Designing a Minibinder for a Sulfur Relay Protein

A protein surface that mixes hydrophobic groups with positive charges poses a chemical problem: a partner must cover the former without stranding the latter away from water. The site studied here, on a TusE/DsrC/DsvC family sulfur relay protein from Desulforegula conservatrix, was such a surface, with methionine, valine and leucine lying among lysines and an arginine. All structures and binding outcomes described here were computed, not measured.

Target sequence: MATNVDFQGKTFVVDEDGFLEDFNTYTAEWVDYCKKEEGIETLSDEHWQVINVLQDYYKKNGIAPMVRVLSKLTGFKLKHIYELFPSGPGKGACKMAGLPKPTGCV

Starting binder sequence: NFFAGRFSREELDDLENYLMIFAVYASAFIEALRRGASDRELEYILREMRFAYEEFYEKLMEYMRRRAREAQ

Backbone model:
Amino acid sequence: MATNVDFQGKTFVVDEDGFLEDFNTYTAEWVDYCKKEEGIETLSDEHWQVINVLQDYYKKNGIAPMVRVLSKLTGFKLKHIYELFPSGPGKGACKMAGLPKPTGCV
Amino acid sequence: NFFAGRFSREELDDLENYLMIFAVYASAFIEALRRGASDRELEYILREMRFAYEEFYEKLMEYMRRRAREAQ
Repeated sequence: MATNVDFQGKTFVVDEDGFLEDFNTYTAEWVDYCKKEEGIETLSDEHWQVINVLQDYYKKNGIAPMVRVLSKLTGFKLKHIYELFPSGPGKGACKMAGLPKPTGCV
Repeated sequence: NFFAGRFSREELDDLENYLMIFAVYASAFIEALRRGASDRELEYILREMRFAYEEFYEKLMEYMRRRAREAQ
């Protein structure tokens, strides 16, 4: 069940859990929306490192990486990923990266 | 104490990471059961839980064996 989110003159189609339906519609405004939802004022280099790794992996494989793989690829322990994204690697980082909801989302 | 004082901070950080991965997937497994998730999704979560525990156990045993050798 898809719905719409309107933010800063842009409309995004999201699934029932708020994940972007189509990664190809990812824009800078999507990130601005997600960071407002997370309560993050400014994304650090480490935030972008996580987002970039997620997007690169998704472009190559067609799915989001498992948490174990994300931790290995970023070099960040899971505790640190939760410090960066309070909603976690799935609902926080994958969502902000514009990816669909991962299987076994955490 | 057999376990007390045997691990460096770095070793404990490694063990904690594997345990935290296990814990988040364990919680996700229970939530998925409550939600009525498919067998495919449940099997996926269980596989990640098992892998995380195996890595934790292997590392724990590695660090314990290292300390035993150093004590000789």

The 72-residue binder met the site with two helices. Helix 1 lay along the target's Val67, Lys77, Leu78 and Val106, while helix 2 faced its Met66, Arg68 and Thr103. Each mutant carried one swap and was compared with the current lead, the best design up to that point.

1. The first mutant changed Glu48 to Arg in helix 2 of the binder. The glutamate had rested against the target's Met66 and formed a salt bridge with its Arg68. Predicted affinity fell far below that of the starting design, and the swap was dropped. No reliable bound arrangement emerged. The likely cause was charge reversal, which replaced an attraction to Arg68 with a repulsion.

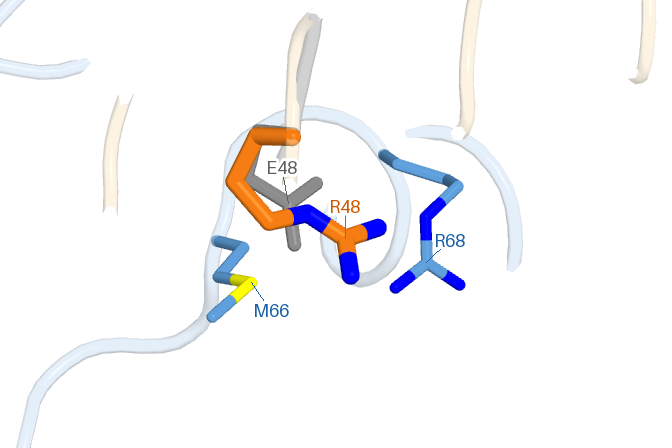
Glu48 to Arg, overlaid on the starting pose near the target's Met66 and Arg68, with the old side chain gray, the new one orange and target residues blue. These views use one predicted model apiece and draw its polar contacts as dashes; the text follows the consensus of the predictions, so the two can differ.

2. The binder's Glu48 to Lys put a slimmer, flexible side chain in place of the same salt-bridge partner of the target's Arg68. The probable effect on binding was a severe impairment, and the starting design remained the current lead. Again the binder could not be placed with confidence. Since lysine and arginine differ in shape but fared alike, their shared positive charge and the missing carboxylate were the probable causes.

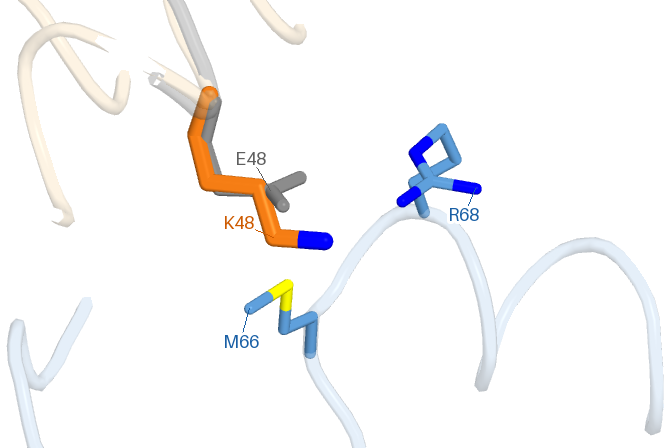
Glu48 to Lys, overlaid on the starting pose near the target's Met66 and Arg68.

3. In helix 1, Tyr25 to Phe removed a single hydroxyl group. The tyrosine had touched the target's Val67 and Val106 and hydrogen-bonded to the backbone of Val67. This swap was predicted to make a poorer binder and was not kept. The ring still met both valines, but the hydrogen bond was gone, and the binder's Glu48 lost contact with the target's Met66. New contacts from the binder's Glu16 to Lys79 and its Tyr44 to Gly104 did not compensate. A ring in this position apparently benefited from a polar anchor.

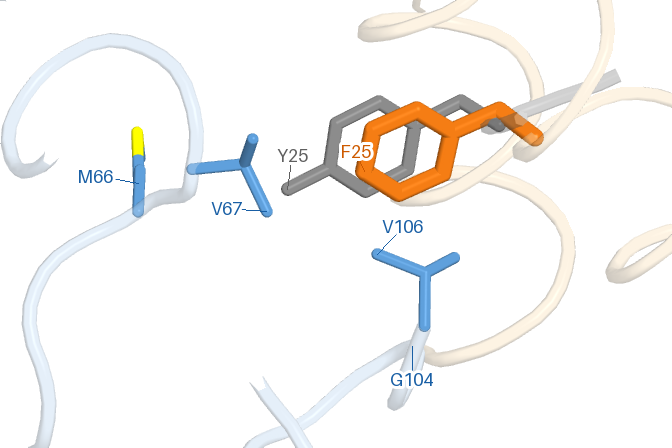
Tyr25 to Phe, with the target's Met66, Val67, Gly104 and Val106.

4. Asp13 to Glu lengthened an acidic side chain in helix 1 that had only grazed the target's Lys77. In silico, the mutant's affinity was on par with the current lead, which stayed in place. Glutamate made the same marginal contact, so the extra methylene group evidently brought no useful pairing with the lysine.

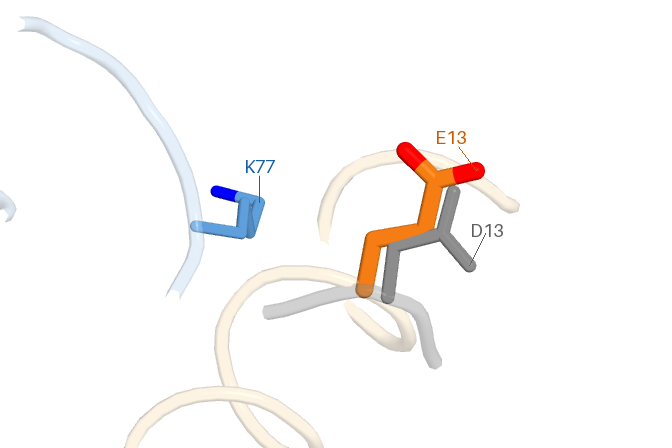
Asp13 to Glu, with the target's Lys77.

5. Met20 to Lys altered a helix 1 residue that had nestled against the target's Leu78, Lys79 and Tyr82. Our model estimated that the swap greatly diminished binding, and methionine was retained. The complex had no dependable geometry. Lysine resembles methionine in length, but it would have brought a charge against the leucine and tyrosine and close to the like charge of Lys79, probably at a high cost.

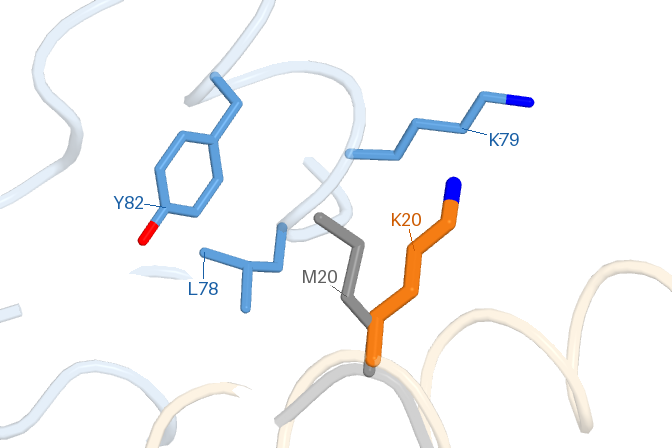
Met20 to Lys, overlaid on the starting pose near the target's Leu78, Lys79 and Tyr82.

6. Tyr25 to Trp enlarged the binder's ring that had lain against the target's Val67 and Val106 and bonded to the Val67 backbone. The modelled interaction lost a great deal of strength, so the current lead was unchanged. No well-defined complex was obtained. The indole may have been too bulky for the space, and it could not have offered a hydrogen-bond donor in the same place as the tyrosine hydroxyl.

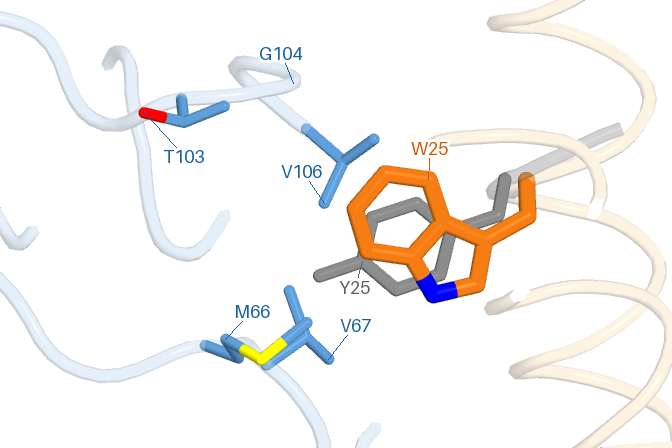
Tyr25 to Trp, with the target's Met66, Val67, Thr103, Gly104 and Val106.

7. Met20 to Ile introduced a branched hydrophobic side chain where the binder's methionine had reached the target's Leu78, Lys79 and Tyr82. Predicted affinity declined, and the swap was discarded. Isoleucine touched only Lys79, and the binder's Tyr25 lost its hydrogen bond to the Val67 backbone. Taken with the lysine mutant, this suggested that the position needed both a nonpolar side chain and the reach of an unbranched one.

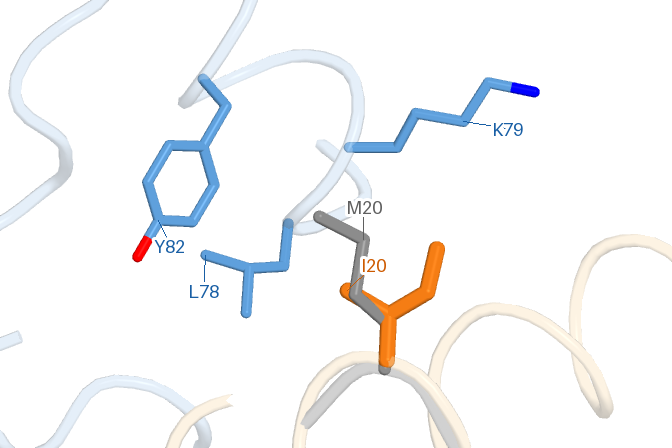
Met20 to Ile, with the target's Leu78, Lys79 and Tyr82.

8. Phe51 to Gln placed a polar amide in helix 2, where the phenyl ring had leaned on the target's Arg68. For binding, this was a probable wash, and the current lead stood. Glutamine kept the contact and added a hydrogen bond to Arg68. The binder's Ile21 also reached that arginine, and its Glu55 formed salt bridges with Arg68 and Lys72. These additions gave no net gain, perhaps because exposed polar groups must shed water in order to pair.

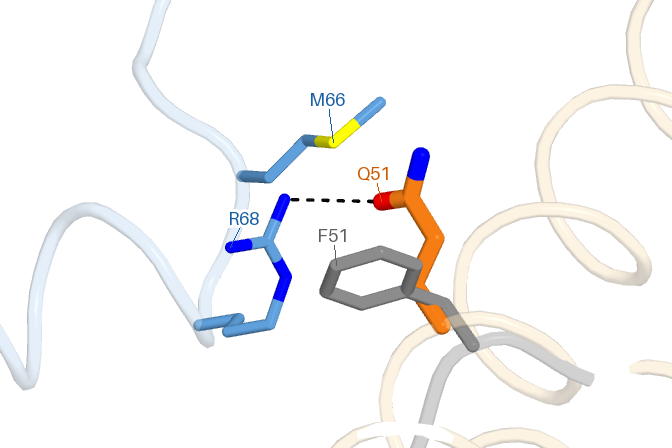
Phe51 to Gln, with the target's Met66 and Arg68.

9. Tyr25 to Lys exchanged the binder's ring, with its contacts to the target's Val67 and Val106 and its backbone hydrogen bond, for a long cationic chain. The result was predicted to be a much poorer binder and was set aside. Its placement on the target was uncertain. Lysine can donate hydrogen bonds, but burying its charge among valines was probably too costly.

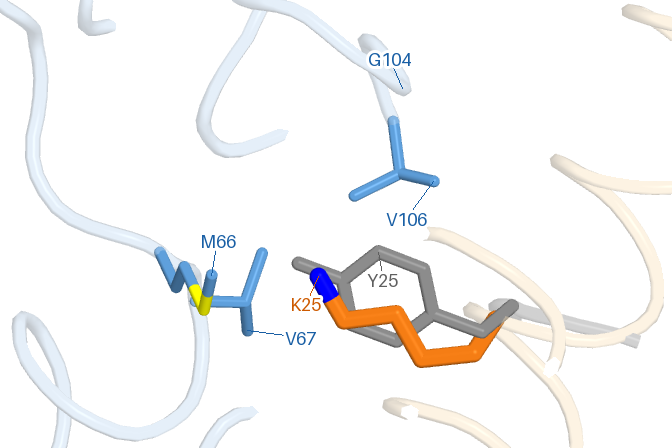
Tyr25 to Lys, overlaid on the starting pose near the target's Met66, Val67, Gly104 and Val106.

10. Met61 to Glu added a negative charge farther along helix 2, at a position that had made no consistent contact with the target. Computed affinity matched that of the current lead, and the swap was not adopted. Glutamate likewise stayed clear of the target, presumably too distant from its basic residues to benefit.

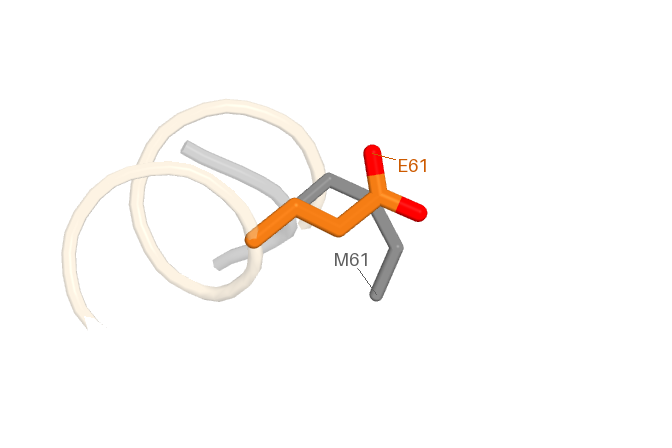
Met61 to Glu, with no target residue near enough to be drawn.

11. Phe51 to Leu put a smaller aliphatic group where the binder's ring had met the target's Arg68. Our model estimated that the swap boosted binding, and this mutant became the current lead. Leucine preserved the contact, and the binder's Ile21 now touched Arg68 too, although its Arg47 came near that like charge. The Ile21 contact had also appeared with glutamine, so it could not by itself explain the gain. A compact nonpolar group may simply have suited the arginine's hydrocarbon stem best.

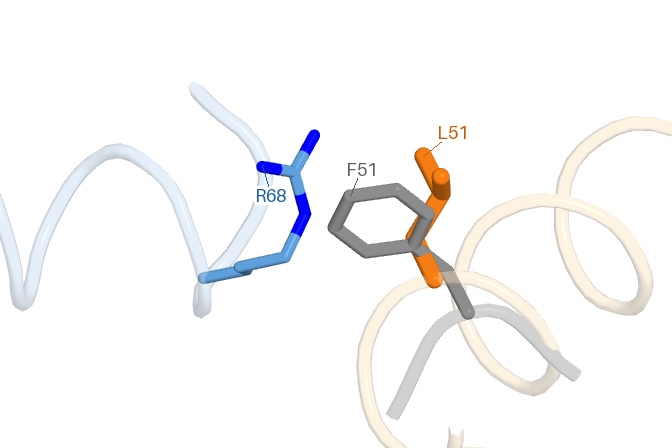
Phe51 to Leu, with the target's Arg68.

12. On the Leu51 background, Asn17 to Asp turned a helix 1 amide into a carboxylate. In that design the asparagine had touched the target's Lys77 and hydrogen-bonded to both Ser71 and the backbone of Leu78. The interaction was predicted to lose strength, and asparagine was kept. Aspartate held on to Lys77 and Leu78 but not Ser71, while the binder's Asp13 and Ile21 parted from Lys77 and Arg68, respectively. The amide's ability to donate as well as accept hydrogen bonds seemed to matter more than a charge complementary to the lysine.

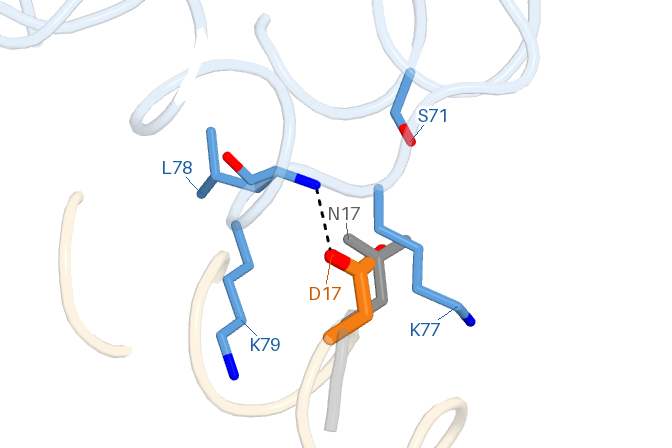
Asn17 to Asp, with the target's Ser71, Lys77, Leu78 and Lys79.

13. Asn17 to Leu substituted a nonpolar side chain of similar size for the binder's amide that had engaged the target's Ser71, Lys77 and Leu78 backbone. Predicted affinity dropped sharply, leaving the current lead as it was. No trustworthy binding mode was found. Aspartate had preserved part of the hydrogen bonding, whereas a leucine side chain could supply none, which plausibly explained the larger loss.

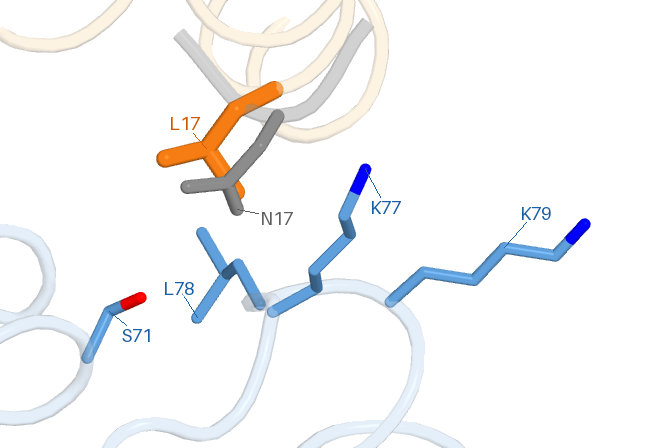
Asn17 to Leu, with the target's Ser71, Lys77, Leu78 and Lys79.

14. Val24 to Tyr greatly enlarged a helix 1 residue that, in the current lead, had touched the target's Leu78 and Val106. The probable effect on binding was an improvement, and the swap was carried forward with Leu51. Tyrosine reached Val67, Pro89 and Val106 and hydrogen-bonded to the Val106 backbone. The binder's Tyr25 and Ala28 met Gly104, and its Glu16 paired with Lys79, although several contacts lapsed, including that of Tyr25 with Val106. The ring probably filled space that valine had left empty while anchoring itself through its hydroxyl.

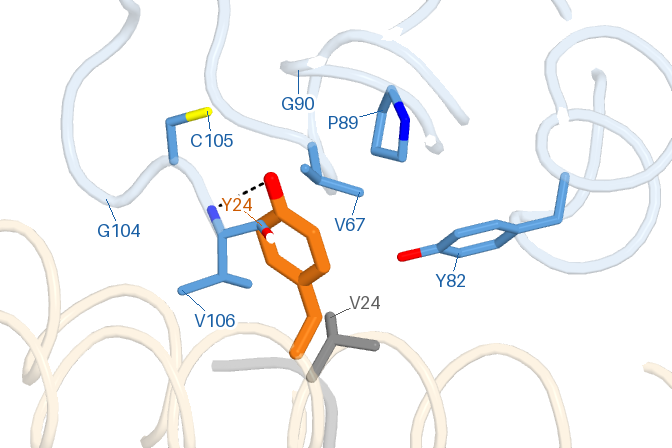
Val24 to Tyr, with the target's Val67, Tyr82, Pro89, Gly104 and Val106.

15. Next door, Tyr25 to Thr shortened a binder side chain that now lay against the target's Met66, Val67 and Gly104 and still bonded to the Val67 backbone. The mutant was predicted to be a better binder and became the current lead. Threonine touched only Met66, but its neighbors gained: the binder's Ile21 reached Val67, Tyr24 reached Leu78, and Tyr44 reached Ile63. With Tyr24 supplying a ring and a backbone hydrogen bond, a small residue here may have relieved crowding. The earlier swaps at this position had all been large and made beside Val24, a background in which threonine was never tested.

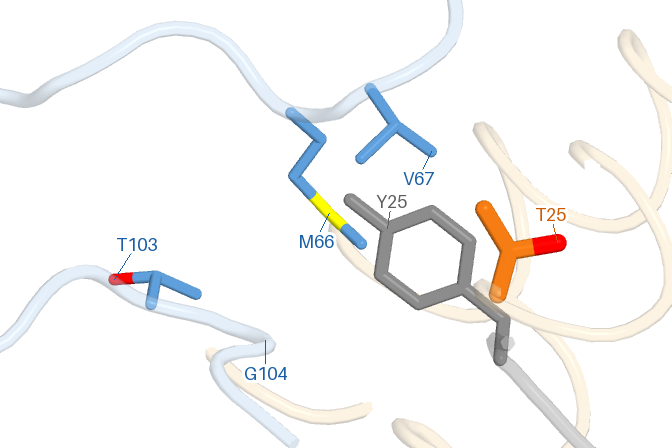
Tyr25 to Thr, with the target's Met66, Val67, Thr103 and Gly104.

16. Ala28 to Ser added a hydroxyl to a small helix 1 residue that had sat against the target's Gly104. In silico, affinity was about the same, and alanine was retained. Serine kept the contact and formed a hydrogen bond to the Gly104 backbone, while the binder's Thr25 lost touch with Met66. The new bond may have only repaid that loss and the cost of removing water from the hydroxyl.

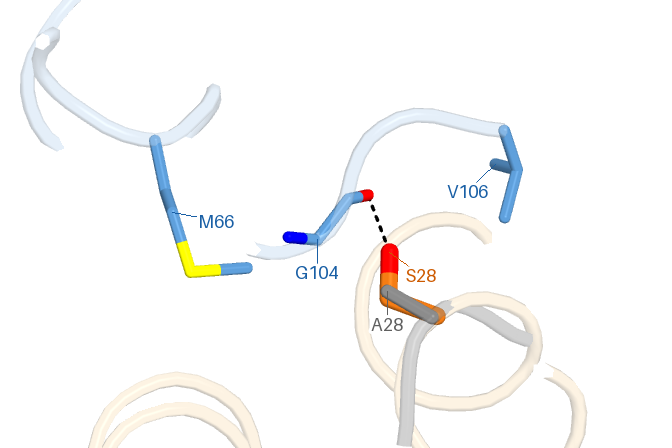
Ala28 to Ser, with the target's Met66, Gly104 and Val106.

The best design overall was therefore mutant 15, combining Phe51 to Leu, Val24 to Tyr and Tyr25 to Thr. It was predicted to bind far better than the starting design, and its interface was modelled with confidence.

Final binder sequence: NFFAGRFSREELDDLENYLMIFAYTASAFIEALRRGASDRELEYILREMRLAYEEFYEKLMEYMRRRAREAQ

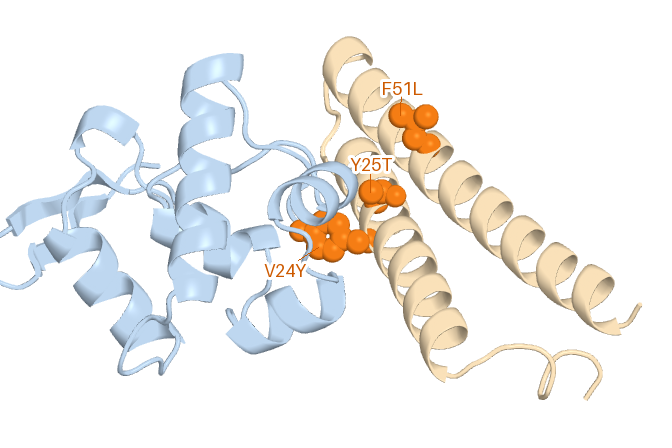
The final complex, with the target pale blue, the binder pale orange and the side chains that differ from the start shown as orange spheres.

For this target, the predictions favored a helix 1 with a hydrogen-bonding amide at position 17, beside the target's Lys77 and Leu78 backbone, and a long, unbranched, nonpolar residue at 20, against Leu78 and Lys79. They favored tyrosine at 24, lying among Val67, Leu78, Pro89 and Val106 and bonded to the backbone of the last, paired with a small threonine at 25. On helix 2, they favored an acid at 48 and a compact hydrophobic residue at 51, both facing the target's Arg68. The binder's Asp14, Ile21, Tyr44, Ile45 and Glu55 also supported the modelled interface but were never varied, while the swaps at 13, 28 and 61 made little difference. The predictions argued against positive charge at 20, 25 or 48, isoleucine at 20, aspartate or leucine at 17, and, at least beside Val24, phenylalanine or tryptophan at 25.